# Design review of a minibinder against UDP-N-acetylmuramate--alanine ligase

This site on UDP-N-acetylmuramate--alanine ligase posed a mixed chemical problem. Hydrophobic side chains on its strands lay among acidic and basic residues, so a binder had to cover nonpolar surface while accommodating charges that would otherwise face water. All structures and binding effects described here were predicted by computation, not measured in a laboratory.

Target sequence: MVRRSHFDPQRVREEIAIAAARMIAEDGLDYSTAKRKAARQVVGEARVEGAWLPDNDQIEEEIREYQALFQGESQPAVLRRLREIALDWMRRLEAFSPYLTGAVLNGTAGEHSDIHLQSFCDNPKEVAIYLLNANVQYDVSETRHFAARGYVETLSFLWRASRDDEPVGIHVALYDTDDLRGAVRADGRGRVSRANLQALQALLDENGATSSPN

Starting binder: QRLSPSEVEELRASGPQEYQQYALQAWREFREEHGKEINFTGFYKIFFEYGPLGDAAFEAALFELFGDDDQ

Folding the sequences together gives this model.
Amino acid sequence: MVRRSHFDPQRVREEIAIAAARMIAEDGLDYSTAKRKAARQVVGEARVEGAWLPDNDQIEEEIREYQALFQGESQPAVLRRLREIALDWMRRLEAFSPYLTGAVLNGTAGEHSDIHLQSFCDNPKEVAIYLLNANVQYDVSETRHFAARGYVETLSFLWRASRDDEPVGIHVALYDTDDLRGAVRADGRGRVSRANLQALQALLDENGATSSPN
Amino acid sequence: QRLSPSEVEELRASGPQEYQQYALQAWREFREEHGKEINFTGFYKIFFEYGPLGDAAFEAALFELFGDDDQ
Repeated sequence: MVRRSHFDPQRVREEIAIAAARMIAEDGLDYSTAKRKAARQVVGEARVEGAWLPDNDQIEEEIREYQALFQGESQPAVLRRLREIALDWMRRLEAFSPYLTGAVLNGTAGEHSDIHLQSFCDNPKEVAIYLLNANVQYDVSETRHFAARGYVETLSFLWRASRDDEPVGIHVALYDTDDLRGAVRADGRGRVSRANLQALQALLDENGATSSPN
Repeated sequence: QRLSPSEVEELRASGPQEYQQYALQAWREFREEHGKEINFTGFYKIFFEYGPLGDAAFEAALFELFGDDDQ
């Protein structure tokens, strides 16, 4: 018999993580939205203590399990397609030291996922000029700096490889070259938090054939 | 953003480039208004289907899927 677990925070955390993972994998919600919605679903409208909330690593693990069990036929192909689009854009943006982050890198991306890129260059305006010259319509917003040092501008646009393809959202967060040094040194936990063009290419080569189905 | 439902349908029918441009503006506006981070790919799929039905239908579909804290 499953209780709402007011007396067992670990079980509540697990239930919230499982529910959040399903929402992310099925519906494409971001982690913050999925976590809040899952918490409400599991414990109702009561305020949830911090000890009852899963961390993002726990949610990520549950996403992988959900995808393996319920999306094993489709998710690998979607992930590869998103990685190939990301690689193409990183080649286009090569002058700006592009890096891939997020679900497309860590392998949890699905049908609704966006591609998140970071550029590191001394003149971020050149990235925007590149997009304008390529006739790409983009929106500008502010997003949190990866090191929690305020905000950076992010360029967002929809991209389709051909007229018959569904478009995908692509975001390019604009960092300066000083930020790159901190970005490379910050990863000491054994997981790759961002990948350059070479690393993504290697990842695609390791995970199977690169030849077109035709 | 301020197009009538029939104008939105006409825009969608005219070509994906123009509709994507309109969707980009709509995505920014809803994100700013509601303070929610919403994946653009998912937003666009709902906007493509429900945008020609009018803002109320689109917003109802969006909040049904991506959540609304209130009510």

Residues numbered above 71 are the target's, and the rest are the binder's unless marked otherwise. At the start, binder helix 2 lay against the strands around Asp139 and Leu158, helix 3 met Asp114 and Phe157, and helix 4 reached target Leu29. Each mutant was made from, and compared with, the best design so far, called the template.

Mutant 1. Gln21Phe was modeled in helix 2 and appeared to leave binding unaffected. The ring packed on Gln137 as the amide had, suggesting little reward for extra hydrophobic surface there. The starting design remained the template.

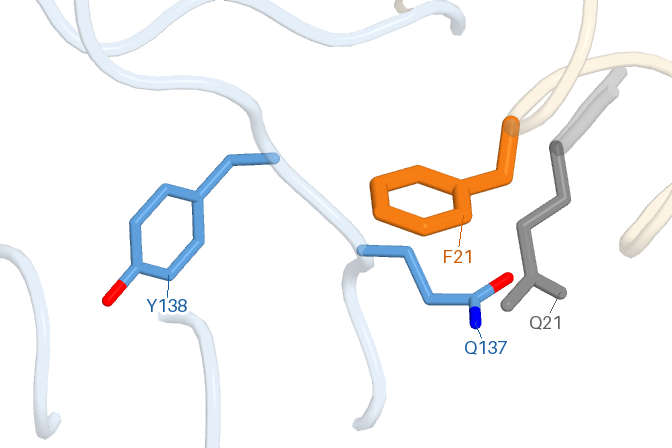
Gln21Phe is shown beside target Gln137 and Tyr138, with the old side chain gray, the new one orange and target residues blue. In every panel, a dashed line is a polar contact in that particular model; the description keeps to bonds found in a majority of the models.

Mutant 2. For Pro16Val, in helix 2, the computed outcome was negative for binding. Proline had packed on Arg160, which valine only grazed. The compact ring may have fitted this spot better, and it was retained.

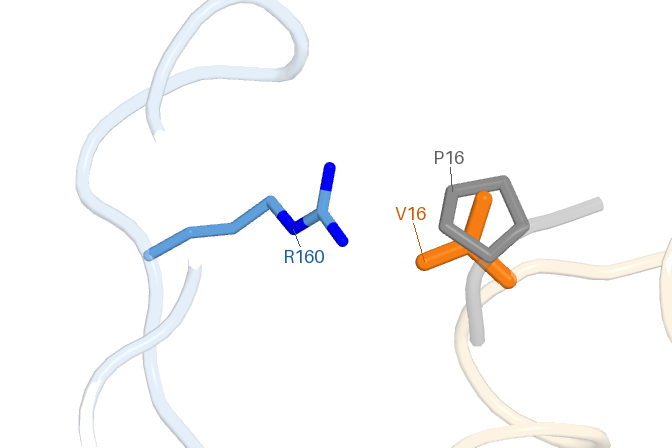
Pro16Val is shown beside target Arg160.

Mutant 3. With Arg28Lys, in helix 2, predicted affinity improved. Both cations packed on Asp139 and formed a salt bridge with it, so the contacts did not explain the gain. Lys28 entered the template.

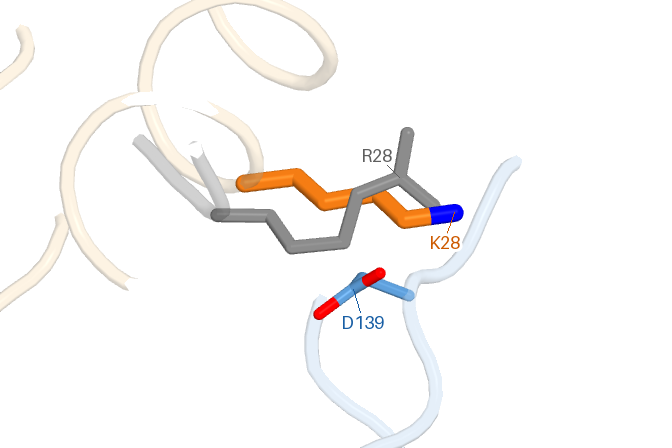
Arg28Lys is shown beside target Asp139.

Mutant 4. Following Pro16Asn, Lys28Arg and Arg31Lys in helix 2, with Asn39Pro in the next loop, the binder was expected to bind less tightly. Arg28 still paired with Asp139, but Asn16 made no lasting contact, and Lys31 lost arginine's bonds to Asp139 and Ser141. Proline, lacking a donor, gave up asparagine's hydrogen bonds to the backbone of target Gly28 and His112. No single loss could be blamed, and the set was dropped.

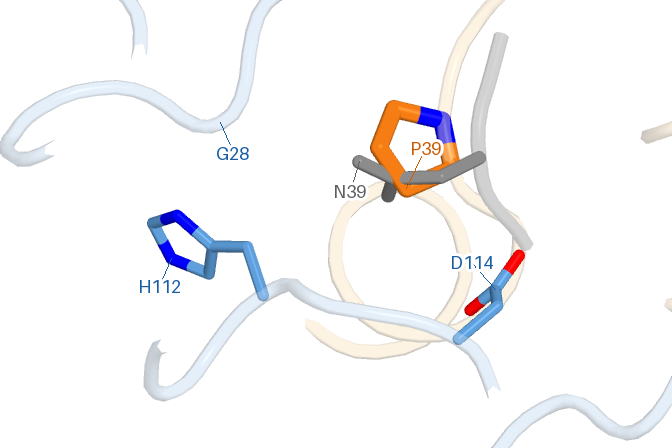
Asn39Pro is shown with target Gly28, His112 and Asp114.

Mutant 5. When the binder took on Phe40Leu in helix 3, its modeled engagement was enhanced. Leucine kept the backbone hydrogen bond to Asp114 and the packing on Phe157 and Leu158, while adding Gly169 and His171. The smaller, branched side chain perhaps settled more closely against the strands. Lys45 also gained a salt bridge with Glu166, and Leu40 was carried forward.

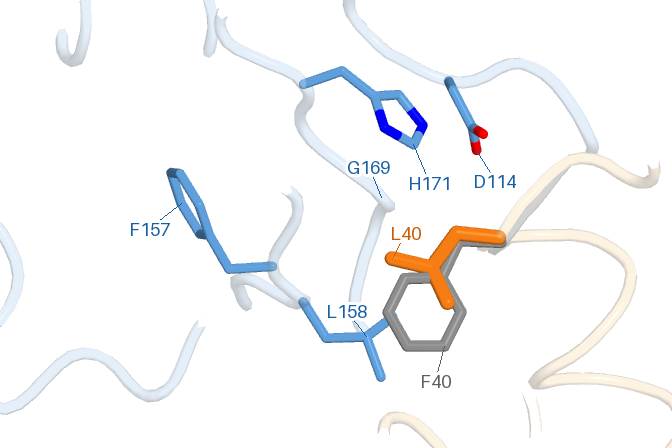
Phe40Leu is shown with target Asp114, Phe157, Leu158, Gly169 and His171.

Mutant 6. Modeling Gln20Asp in helix 2 left binding about the same. A hydrogen bond to Arg160 became a salt bridge, but the shorter side chain lost Pro167, and Leu40 lost His171. These effects may have canceled out. The template was unchanged.

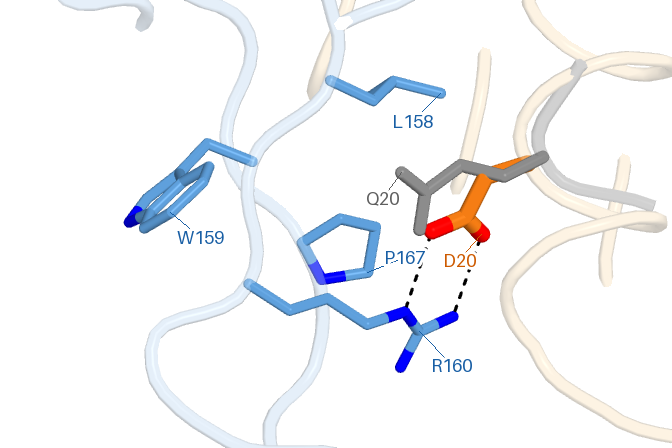
Gln20Asp is shown with target Leu158, Arg160 and Pro167.

Mutant 7. The computed outcome of Leu24Ile, Lys28Tyr, Lys45Tyr and Asp69Glu was strongly negative. The tyrosines, in helices 2 and 3, still packed on the target but forfeited the salt bridges to Asp139 and Glu166. Ile24 traded Tyr138 for Leu158, and Glu69, in the tail, switched from target Arg40 to target Arg36. Removing cations opposite acidic residues was a plausible cause, though not an isolated one. None of these mutations was kept.

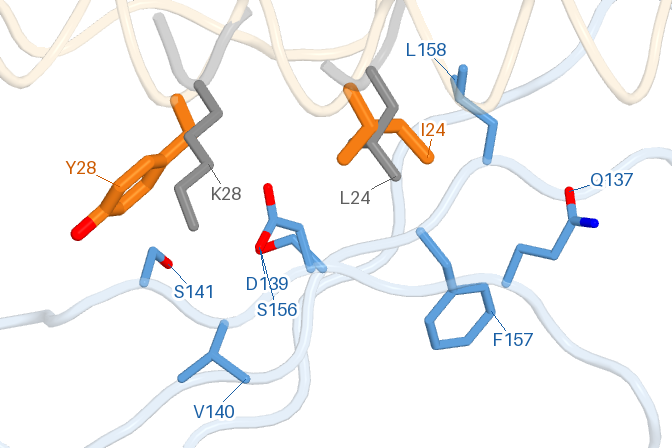
Leu24Ile and Lys28Tyr are shown with target Asp139, Ser141, Phe157 and Leu158.

Mutant 8. For Phe66Tyr, in helix 4, predicted affinity held steady. Either ring packed on target Leu29, and the added hydroxyl found no steady partner. The template kept phenylalanine.

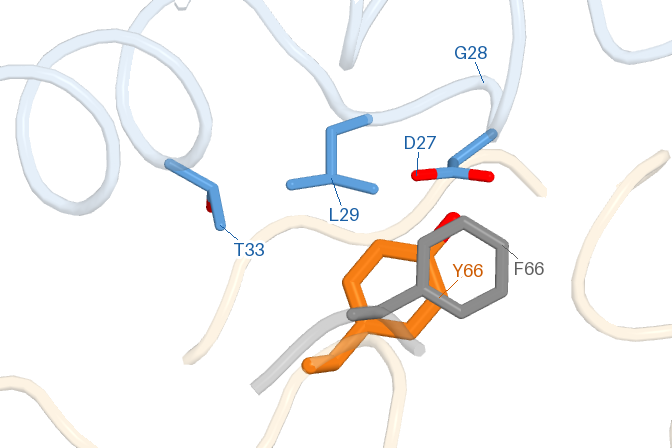
Phe66Tyr is shown with target Asp27, Gly28, Leu29 and Thr33.

Mutant 9. Following Asn39Pro, Leu53Lys, Phe58Leu and Phe66Tyr, tighter binding was predicted. Pro39 packed on target Gly28 in place of asparagine's contacts with His112 and Asp114. Tyr66 stayed on target Leu29 and now also packed on target Asp27, hydrogen bonding to its backbone. Positions 53 and 58, in helices 3 and 4, stayed off the interface. Since Phe66Tyr alone had been neutral, the gain seemed to need at least one companion mutation. All four entered the template.

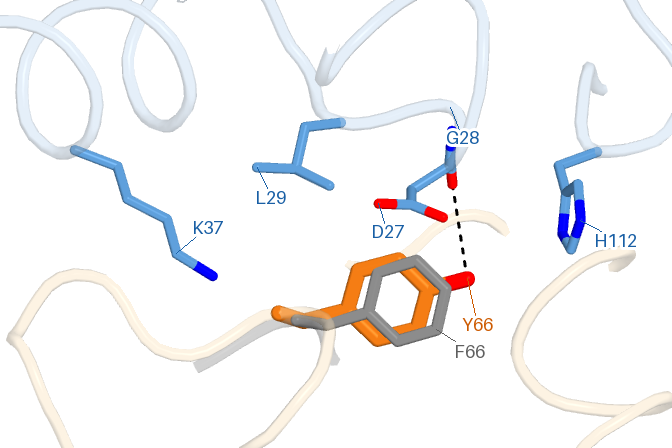
Phe66Tyr is shown with target Asp27, Gly28, Leu29 and Lys37.

Mutant 10. With Lys28Arg, Pro39Asn, Gly42Leu and Gly51Ala, modeled engagement was preserved. Arg28 kept the Asp139 salt bridge, and Asn39 regained His112 and Asp114. In helix 3, Leu42 added packing on target Gly28 and His112, while Ala51 made no steady contact. Losses elsewhere, including the bridge from Lys45 to Glu166, may have offset the additions. The template stood.

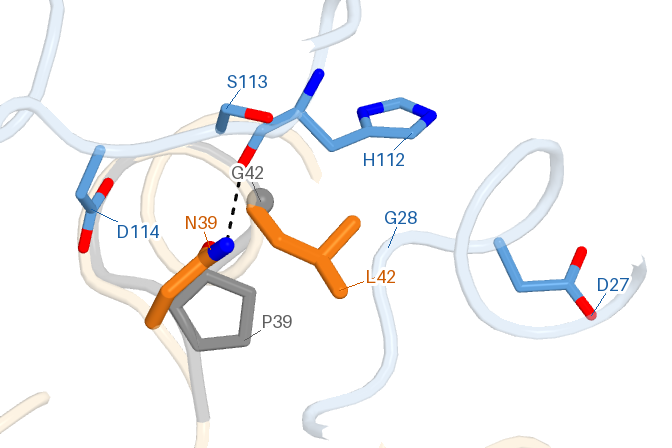
Pro39Asn and Gly42Leu are shown with target Gly28, His112 and Asp114.

Mutant 11. Gly42Ala was modeled alone and appeared not to affect binding. Glycine had skimmed His112, and the added methyl only brushed that residue and target Gly28. Lys45 exchanged one acidic partner, Glu166, for another, Glu111. The mutant was not adopted.

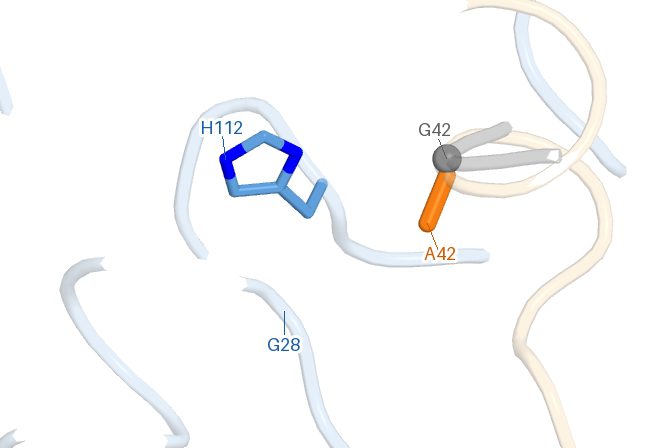
Gly42Ala is shown with target Gly28 and His112.

Mutant 12. Computed against the template, Arg31Lys was flat for binding. Arginine by then made only glancing contact with Asp139 and Ser141, and lysine only with Ser141, so there was probably little to lose. Arg31 stayed.

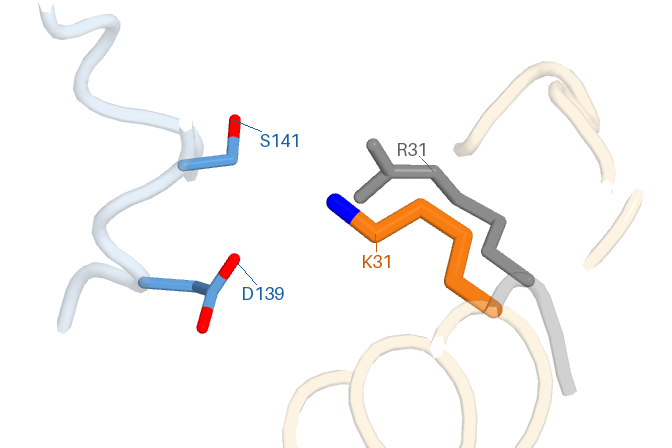
Arg31Lys is shown with target Asp139 and Ser141.

Mutant 13. For Gln20Asp and Ala26Arg in helix 2, with Gly42Ala and Phe48Asp in helix 3, predicted affinity improved. Asp20 again replaced a hydrogen bond to Arg160 with a salt bridge. Position 26 stayed off the interface, Ala42 remained marginal, and Asp48 brought a like charge near Glu166. Gln20Asp and Gly42Ala had each been neutral alone, and the contacts did not explain the joint gain. All four were carried forward.

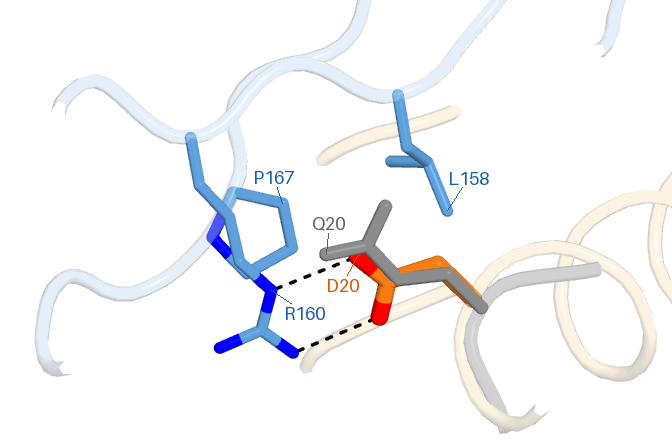
Gln20Asp is shown with target Leu158, Arg160 and Pro167.

Mutant 14. Following Asp20Ser, Lys28Ile, Tyr44Glu and Glu64Tyr, far weaker binding was predicted. The binder could not be placed reliably, so its new contacts were unknown. In the template, Asp20 had paired with Arg160, Lys28 had rested on Asp139, and Glu64 had grazed target Lys37. Tyr44, in helix 3, had covered Leu158 and Pro167 and hydrogen bonded to Arg160. A carboxylate would probably suit that nonpolar patch poorly, but the mutations were not separated. The set was discarded.

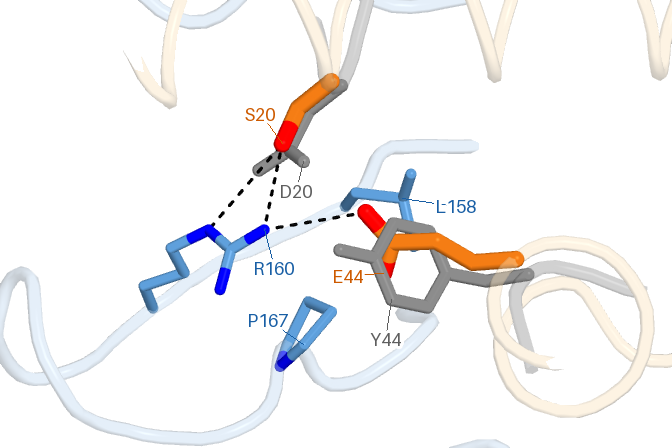
Tyr44Glu and Asp20Ser are shown with target Leu158, Arg160 and Pro167.

Mutant 15. When the binder took on Arg31Gln, Pro39Lys, Leu40Tyr and Asp69Trp, its modeled engagement was impaired. Positions 31 and 69 lost their faint contacts, while Lys39 packed on target Gly28, which proline by then only brushed. Tyr40 kept most of leucine's contacts but lost His171. That fitted a preference for leucine over an aromatic ring, without proving it the cause. The template was retained.

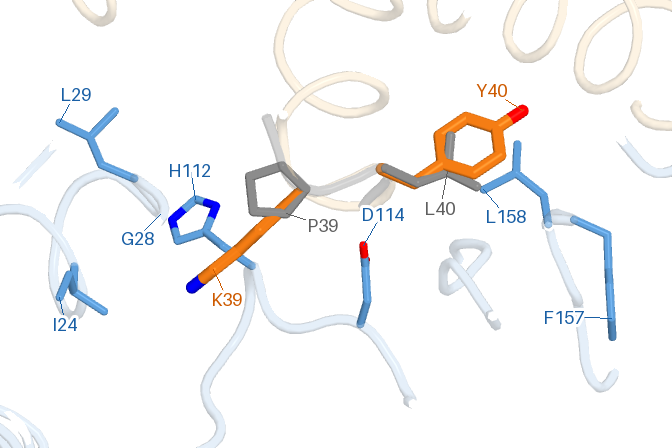
Leu40Tyr and Pro39Lys are shown with target Gly28, Asp114, Phe157 and Leu158.

Mutant 16. Leu24Gln, modeled in helix 2, appeared to leave binding unchanged. Leucine had packed on Tyr138, Asp139 and Phe157. Glutamine kept Phe157 and hydrogen bonded to Asp139 and the backbone of Gln137, Ser156 and Leu158. Those bonds may only have repaid the cost of taking an amide out of water. Leu24 stayed.

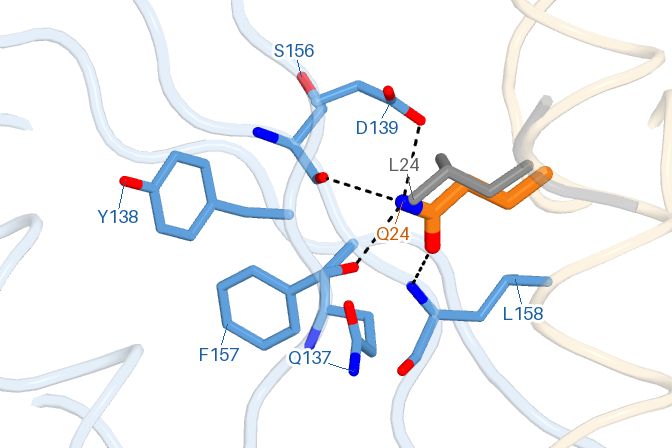
Leu24Gln is shown with target Gln137, Tyr138, Asp139, Ser156, Phe157 and Leu158.

Mutant 13 was the best design overall, with a confidently modeled interface and far better predicted binding than the start. It carried Gln20Asp, Ala26Arg, Arg28Lys, Asn39Pro, Phe40Leu, Gly42Ala, Phe48Asp, Leu53Lys, Phe58Leu and Phe66Tyr.

Final binder: QRLSPSEVEELRASGPQEYDQYALQRWKEFREEHGKEIPLTAFYKIFDEYGPKGDAALEAALFELYGDDDQ

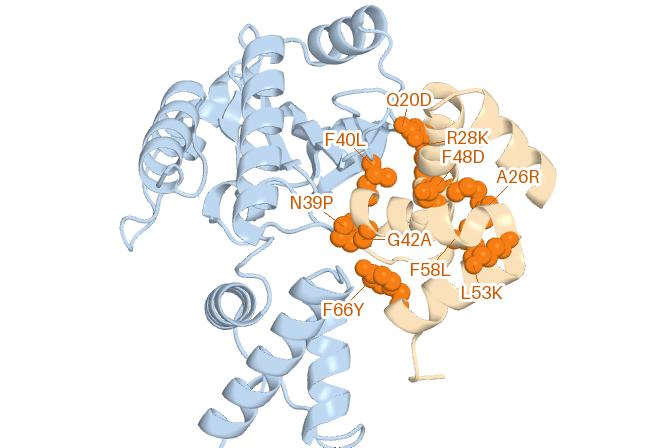
The final complex is shown with the target pale blue, the binder pale orange and side chains that differ from the start as orange spheres.

The predictions favored a hydrophobic center with complementary charges around it. At the center, Leu40 and Tyr44 covered Phe157, Leu158 and Pro167, and leucine outperformed phenylalanine at position 40. Thr41 hydrogen bonded to Asp114 and nearby target backbone, Trp27 packed on Ser156 and His171, and Leu65 lay on target Leu29, although these three were never varied. Position 24 accepted leucine or a hydrogen-bonded glutamine, and position 66 either phenylalanine or tyrosine.

Around that center, the favored design had proline at 16 and aspartate at 20 facing Arg160, with glutamine a comparable choice at 20. It had lysine at 28 beside Asp139 and at 45 near Glu111 and Glu166. The predictions argued against valine at 16 and, on the weaker evidence of combined mutations, against removing those lysine charges, placing tyrosine at 40 or putting an acid at 44. New contacts alone did not ensure a predicted gain, and several mutations that were neutral singly belonged to combinations that improved the design.